User: This site mixes exposed aromatic and aliphatic side chains with charges of both signs. How does a nanobody cover the greasy parts while accommodating the polar groups beside them? The target is a DUF3489 domain-containing protein from Pseudomonadota, possibly just one domain of it.

Target sequence: MPDDKIEIENVNKPGRSERVDRAKYQAMRKALLATLPDEAPGLTVPDAKEALLPLLSDELFPQGATAGWWLKAVQLDLEAKGVIKRAPRKPVHLYRLAAS

Starting nanobody: QVQLQESGGGLVQAGGSLRLSCTTSGFTLSSYTISWFRQAPGEEREFVGAISGRGGSTDYADSVKGRFTISRDNAKNTFYLQMNSLKTEDTAVYYCAADDNSDFMSDWDDFYEYWGQGTQVTVSS

Structure prediction before any mutation:
């Protein structure tokens, strides 16, 4: 049966999960993955946010509201699942791991 | 700029009460979620509770539910943590934190962008 929630993990909190809105999570996930380079070092979080805002539905994220929170939620989940990674530099940069 | 400053900490006997204040500046709207976290020496930072910016919903950690209450005074740009029935395990530095997601409250400290400097609460037996 369809569930309007999805479980997310947090790379900083192993073994824990939280339930969040599926539609907003999936929209942000799609936008973030479309935005991030597939090689290190990638983009800073602020740069990724700026670049992905035009990709977000105004219905789900009116005028970009809450995009920062959802970016963080998706980032921590995808890092926990090995889909994206932080490059070791300051400020933090994010990139997609290549599917192999 | 968003700034947060805690006050009201101190020494209190077990069973007593204390009210912490979080004075805010740099935001004029109820578009932020405000949370309280605490950290005892040698321990990880622990969620205490939060109040949503829009709607004013509250959420609390199980360890403080029924004893602590979060409230806000919009005229004073101040949020409060009323702590009743204090226990020695409530001893910690208490922090207020803010995030611009007024729709969701989370107990994960990763989500809060702005933090106060903390105020010490010590509960003696």
């Amino acid at each position: 049966m369809p569930d309007d929630k999805i479980e997310i993990e947090n790379v900083n909190k192993p073994g824990r999960s939280e339930r969040v809105d599926r539609a907003k999570y999936q929209a942000m996930r799609k936008a973030l993955l479309a935005t991030l380079p597939d090689e290190a070092p990638g983009l800073t979080v602020p740069d990724a946010k700026e670049a992905l805002l035009p990709l977000l539905s105004d219905e789900l994220f009116p005028q970009g509201a809450t995009a920062g929170w959802w970016l963080k939620a998706v980032q921590l989940d995808l890092e926990a699942k090995g889909v994206i990674k932080r490059a070791p530099r300051k400020p933090v940069h994010l990139y997609r791991l290549a599917a192999s | 700029q968003v700034q947060l400053q805690e006050s009201g900490g101190g020494l209190v006997q077990a069973g007593g009460s204390l009210r912490l204040s979080c004075t805010t500046s740099g935001f004029t709207l109820s578009s932020y979620t405000i949370s309280w976290f605490r950290q005892a020496p040698g321990e990880e930072r622990e969620f205490v509770g939060a109040i949503s910016g829009r709607g004013g919903s509250t959420d609390y950690a199980d360890s403080v539910k029924g004893r602590f209450t979060i409230s806000r005074d919009n005229a004073k740009n101040t949020f409060y943590l009323q702590m009743n029935s204090l226990k020695t395990e409530d001893t910690a530095v208490y922090y207020c934190a803010a995030d611009d997601n007024s729709d969701f409250m989370s107990d994960w400290d990763d989500f809060y962008e702005y933090w106060g400097q903390g105020t010490q609460v010590t509960v003696s037996s």

Reply: It uses CDR3, the loop that holds every binder position discussed here. Binder N101, F104 and F111 lie against a helical patch around target W69, while binder W108, D109 and D110 meet the strand and loop residues around target K13. Numbering is sequential along each chain, with no antibody scheme. All structures and changes in binding are computed predictions, not measurements.

User: What does W108F do to the starting nanobody?

Reply: W108F is predicted to impair binding. The tryptophan rests against target I8, E9, N10, K13, S17 and E18, whereas the phenylalanine design cannot be placed reliably. The smaller ring probably covers too little of that surface.

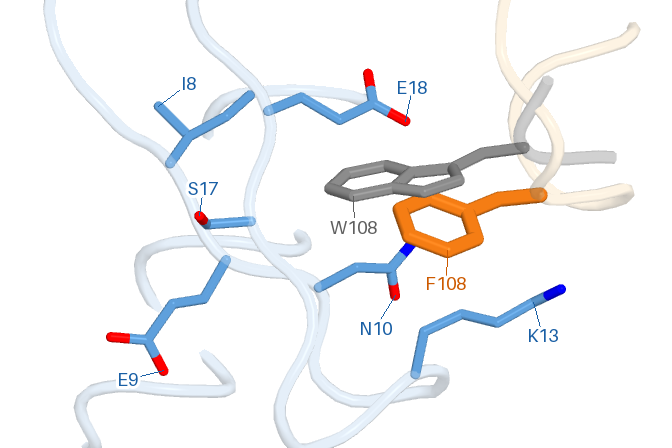
W108F is shown with target I8, E9, N10, K13, S17 and E18, with the old side chain gray, the new one orange and target residues blue. Here and below, any dashes link polar atoms that lie close in one sampled model; the text follows the consensus of the predictions, so the two can differ.

User: And threonine at that position?

Reply: Predicted affinity is lower with W108T. How this design would sit is uncertain, but a short, branched side chain is unlikely to span the stretch from target I8 to E18 as the indole does.

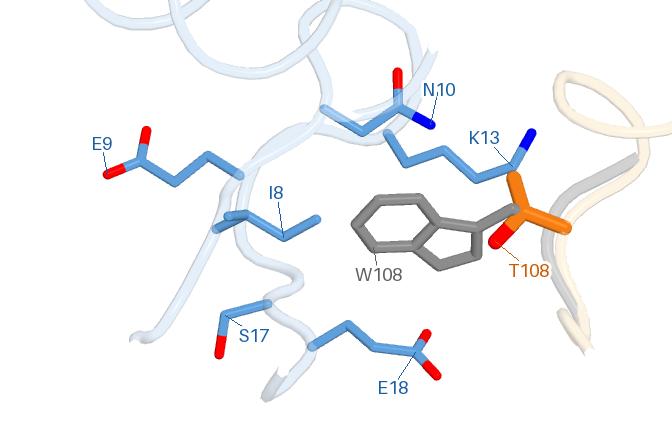
W108T is laid onto the earlier pose, beside target I8, N10, K13 and E18.

User: How does F111S fare?

Reply: With F111S, the modelled interaction gets weaker. The phenylalanine lies on target W69, K72 and A73, and no dependable arrangement emerges for serine. A small hydroxyl side chain presumably leaves that helical surface uncovered.

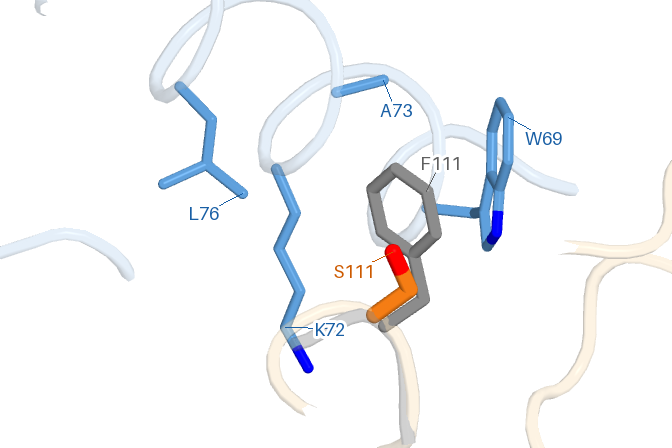
F111S appears with target W69, K72, A73 and L76.

User: What about a ring in place of asparagine, N101F?

Reply: N101F is predicted to be deleterious. The asparagine nestles against target T66 and W69, while the ring's position is unresolved. The spot may be too tight for it, even with an aromatic neighbour on offer.

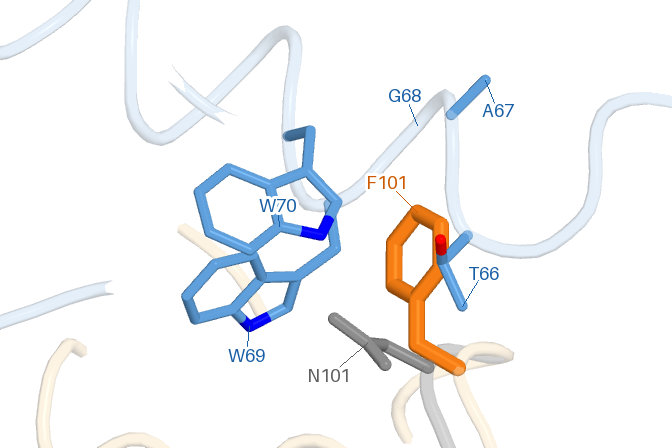
N101F is overlaid on the earlier pose near target T66, G68, W69 and W70.

User: What happens with F104W?

Reply: F104W lowers predicted affinity. The phenylalanine contacts target W69 and W70, but the tryptophan design has no trustworthy geometry. One possible reading is that a fused ring is too bulky here.

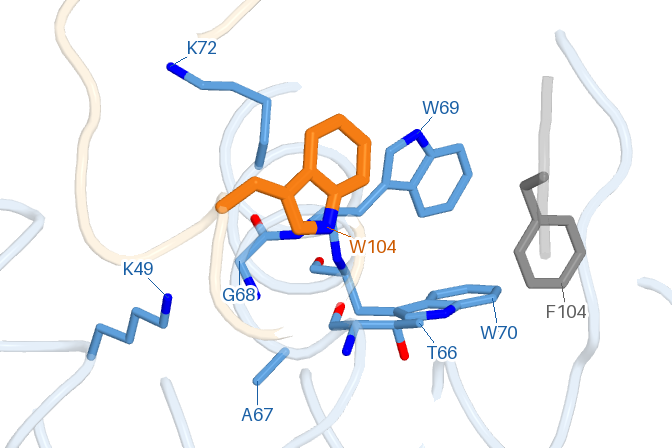
F104W is superposed on the earlier pose, with target residues including W69, W70 and K72.

User: And D109M?

Reply: D109M is predicted to impair binding. The aspartate forms a salt bridge with target K13. Methionine's placement is unclear, but it has no charge to offer the lysine, which may account for the loss.

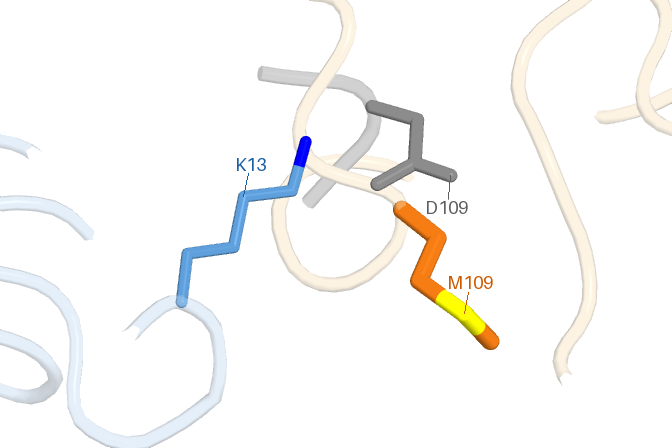
D109M is drawn next to target K13.

User: What if W108L and F111R come together?

Reply: The modelled interaction gets weaker with this pair. It removes both the indole lying along target I8 and its neighbours and the ring on target W69, K72 and A73, and leaves no convincing bound structure. Lost aromatic packing is a plausible cause, though the blame cannot be divided.

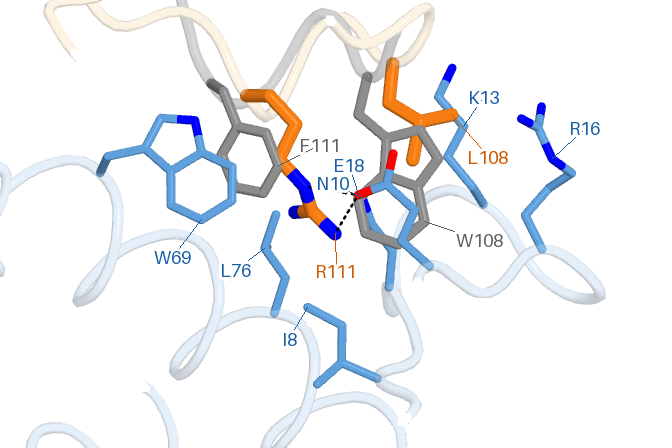
W108L and F111R are shown among target I8, N10, K13, R16, E18, W69 and L76.

User: How about N101D?

Reply: Predicted affinity falls with N101D, and the contacts that replace those with target T66 and W69 are unknown. Aspartate is about the size of asparagine, so I suspect the charge, which is costly to shield from water. Taken with N101F, this suggests a preference for something compact and neutral.

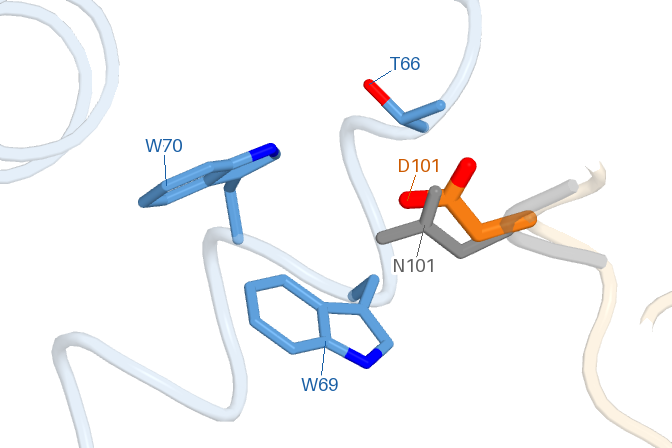
N101D is laid onto the earlier pose beside target T66, W69 and W70.

User: What do W108S and D110E do in combination?

Reply: Together they are predicted to be deleterious. Binder D110 hydrogen bonds to target N10 and N12, pairs with K13 and touches L76. Glutamate lengthens that side chain while serine removes the broad surface of binder W108. The resulting complex is too uncertain to read, and glutamate's own effect is not isolated.

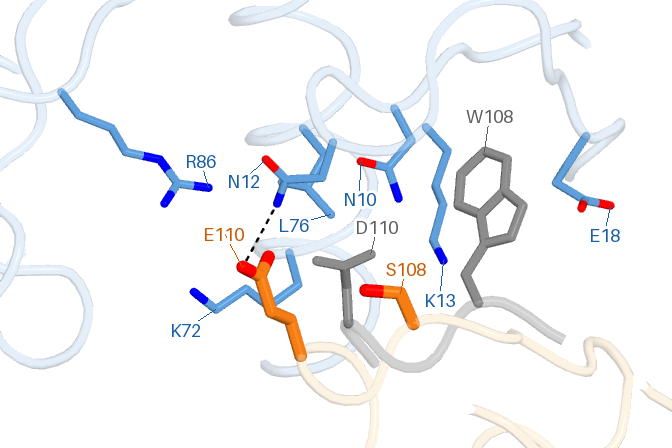
D110E and W108S appear with target N10, N12, K13, E18 and L76.

User: And W108Y?

Reply: W108Y weakens the modelled interaction. Tyrosine is aromatic and can donate a hydrogen bond, yet it finds no well-defined seat where tryptophan meets target I8, N10, K13 and E18. The indole's size and shape seem to matter more than aromaticity alone.

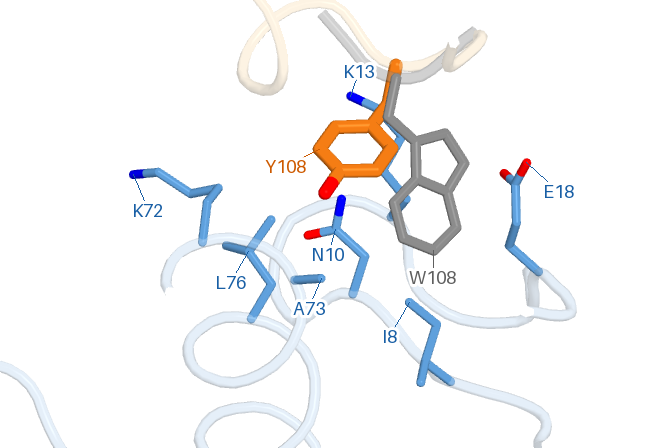
W108Y is overlaid on the earlier pose, with target residues including I8, N10, K13 and E18.

User: What is the effect of D110L?

Reply: D110L is predicted to impair binding. The new contacts cannot be assigned, but leucine, though similarly branched, can reproduce neither the hydrogen bonds to target N10 and N12 nor the salt bridge to K13. That is the likely cost.

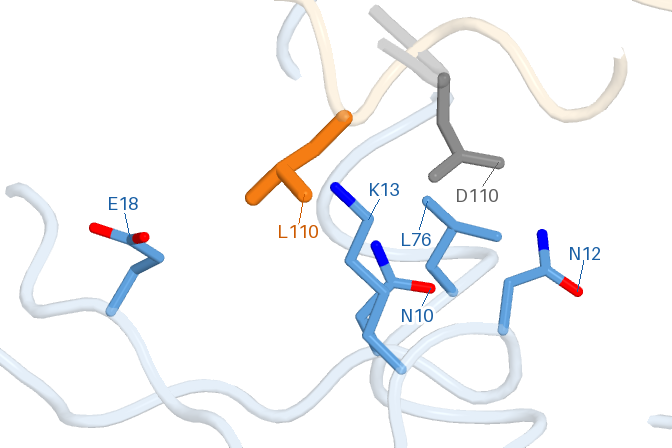
D110L is shown with target N10, N12, K13, E18 and L76.

User: And M105K?

Reply: Predicted affinity is lower for M105K, so the starting design remains the running best. The methionine only grazes target E18, and the lysine design has no reliable placement. The contacts do not explain this result.

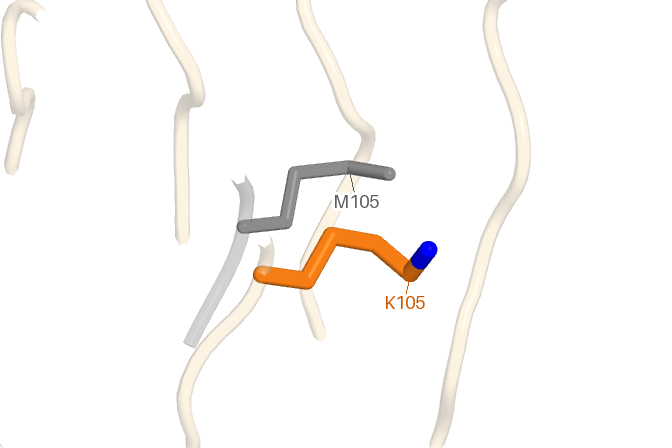
M105K is shown with no target residue close enough to draw.

User: What does D99A do?

Reply: D99A is predicted to improve binding greatly, and it is carried forward in the running best. Both aspartate and alanine merely brush target W69, so the visible changes lie elsewhere. Binder F111 gains a backbone hydrogen bond to target W69 while losing contact with K72, and binder D110 settles against target N12. Removing a charge with no target partner may let the loop sit more comfortably, though the direct contacts do not explain so large a gain.

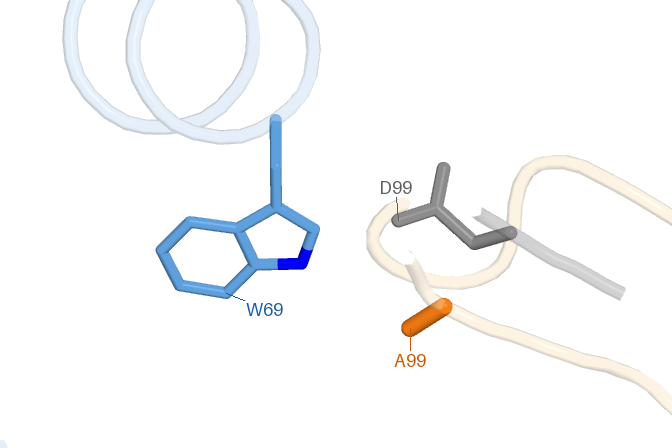
D99A is drawn beside target W69.

User: With A99 in place, how does D110Q fare?

Reply: D110Q makes the modelled interaction much weaker. Glutamine keeps the hydrogen bonds to target N10 and N12 and the packing against N12 and L76. The salt bridge to target K13 disappears, however, as does the one from binder D109. The negative charge therefore looks important, which also fits the leucine result.

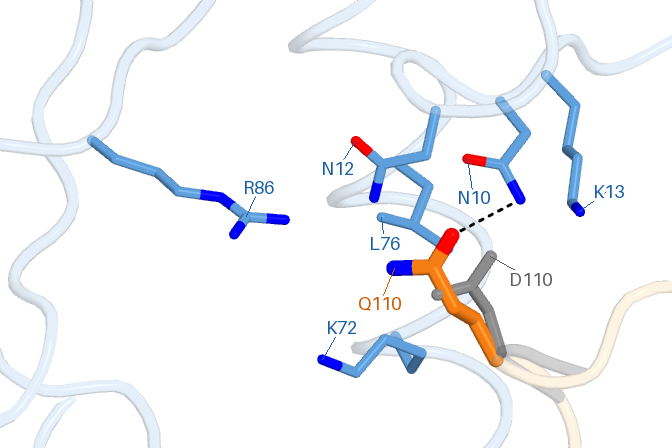
D110Q appears with target N10, N12, K13, K72, L76 and R86.

User: What about D100F with S106R?

Reply: Predicted affinity is far lower with these two. In the running best, binder D100 skims target T66 and W69, and binder S106 hydrogen bonds to target E18. Neither replacement can be located with confidence. Added bulk or the loss of the serine's bond could be responsible, and neither mutation is isolated.

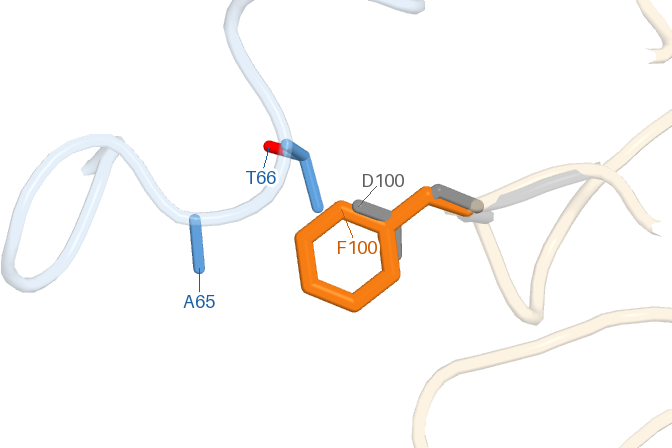
D100F is shown near target A65 and T66.

User: And F111W?

Reply: F111W is predicted to be deleterious. Tryptophan retains the packing on target W69 and A73 and the backbone hydrogen bond to W69, and also reaches target I8, E18 and V20. Meanwhile, binder D110 loses its salt bridge with target K13. The larger ring may shift its neighbour, costing more than the extra surface repays.

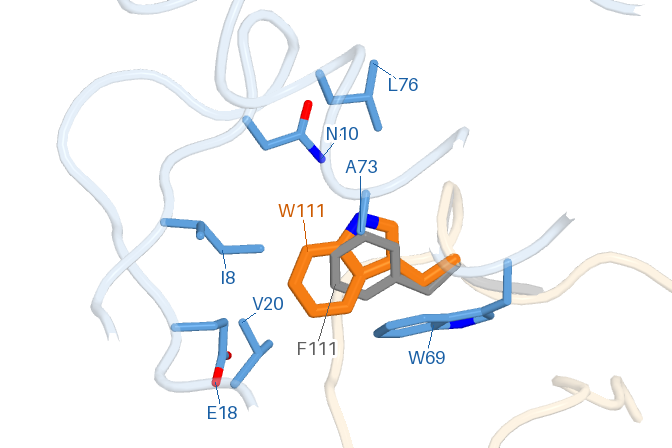
F111W is drawn among target I8, E18, V20, W69 and A73.

User: How does D107T turn out?

Reply: D107T is predicted to be beneficial and joins D99A in the running best. The aspartate has a salt bridge with target R16 but sits close to the like charge of target E18. Threonine hydrogen bonds to both and adds a backbone hydrogen bond to E18, so trading repulsion for bonding probably helps. Elsewhere, binder D103 gains a salt bridge with target K24, and binder F111 picks up target K72 and L76 while giving up its backbone bond to W69.

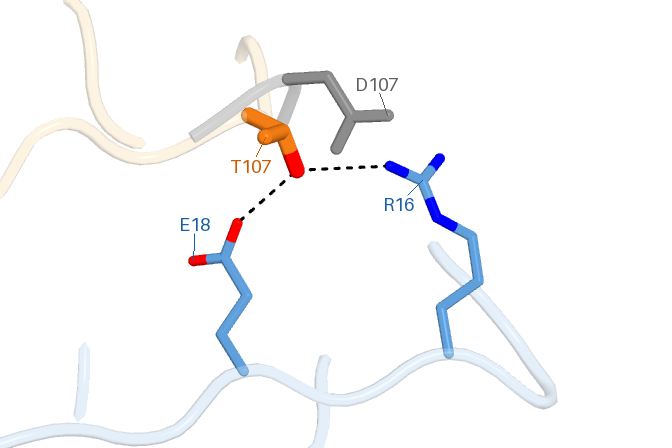
D107T is shown with target R16 and E18.

User: What does W108Y do on this background?

Reply: Here W108Y is predicted to impair binding severely. The tryptophan spreads over target I8, E9, N10, K13, R16, S17 and E18, and the tyrosine design again lacks a credible bound arrangement. The mutations nearby apparently do not make the indole replaceable.

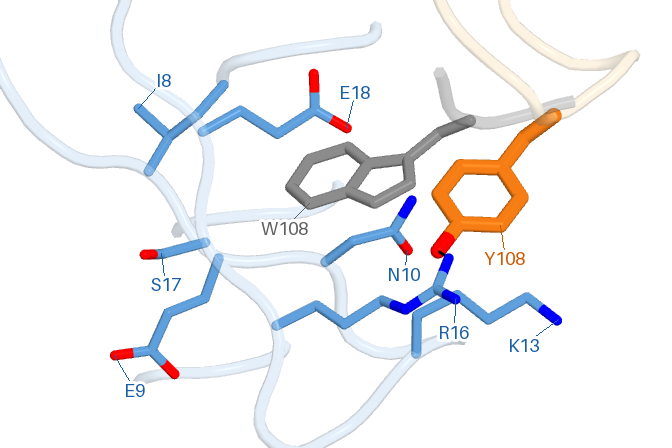
W108Y appears with target I8, E9, N10, K13, R16, S17 and E18.

User: And D100G together with F104H?

Reply: The modelled interaction gets stronger with this pair, and both enter the running best. Histidine keeps phenylalanine's current packing on target V20 and W69 and adds a hydrogen bond to E18. Glycine, like the aspartate, has only glancing contact with target T66 and W69, now also with A65. The gain comes although binder D103 loses its bridge to target K24, binder D110 its packing on target N12, and binder F111 its contact with target L76. The new hydrogen bond, the removed charge or a more flexible backbone could each contribute, so neither mutation gets sole credit.

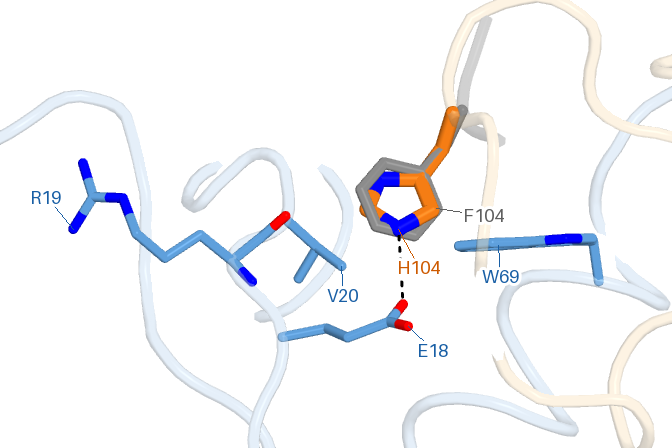
F104H is drawn with target E18, R19, V20 and W69.

User: Which design is best overall?

Reply: The one carrying D99A, D100G, F104H and D107T, whose predicted affinity is far higher than that of the start.

Its sequence: QVQLQESGGGLVQAGGSLRLSCTTSGFTLSSYTISWFRQAPGEEREFVGAISGRGGSTDYADSVKGRFTISRDNAKNTFYLQMNSLKTEDTAVYYCAAAGNSDHMSTWDDFYEYWGQGTQVTVSS

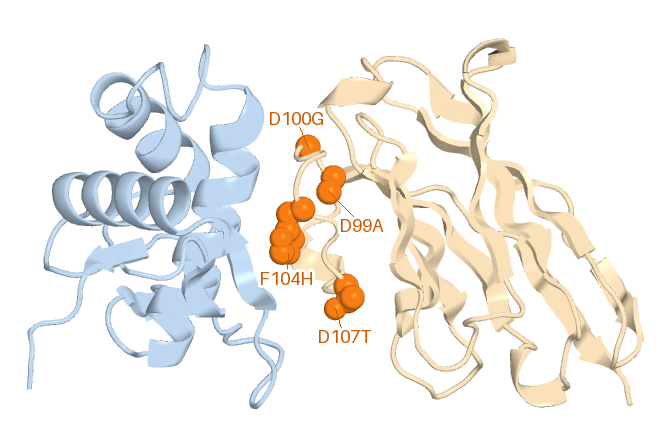
The whole final complex is shown with the target pale blue, the binder pale orange and the side chains that differ from the start as orange spheres.

User: So what does this target want from a binder?

Reply: The predictions favor a CDR3 with aromatic anchors flanking an acidic pair. Binder W108 covers the surface around target I8, N10 and E18, and binder F111 covers target W69, K72 and A73. Between them, D109 and D110 pair with target K13, with D110 also hydrogen bonding to target N10 and N12.

Around target E18, they favor neutral hydrogen-bonding groups, supplied by binder S106, T107 and H104, although the evidence for H104 comes only alongside G100. Near target W69, they favor compact, uncharged residues such as binder A99 and N101.

They disfavor shrinking binder W108, neutralizing D109 or D110, replacing M105 with lysine, and placing aspartate at 99, 101 or 107. Size needs care too: phenylalanine at 101 and tryptophan at 104 or 111 all lower predicted affinity, as does cutting F111 down to serine.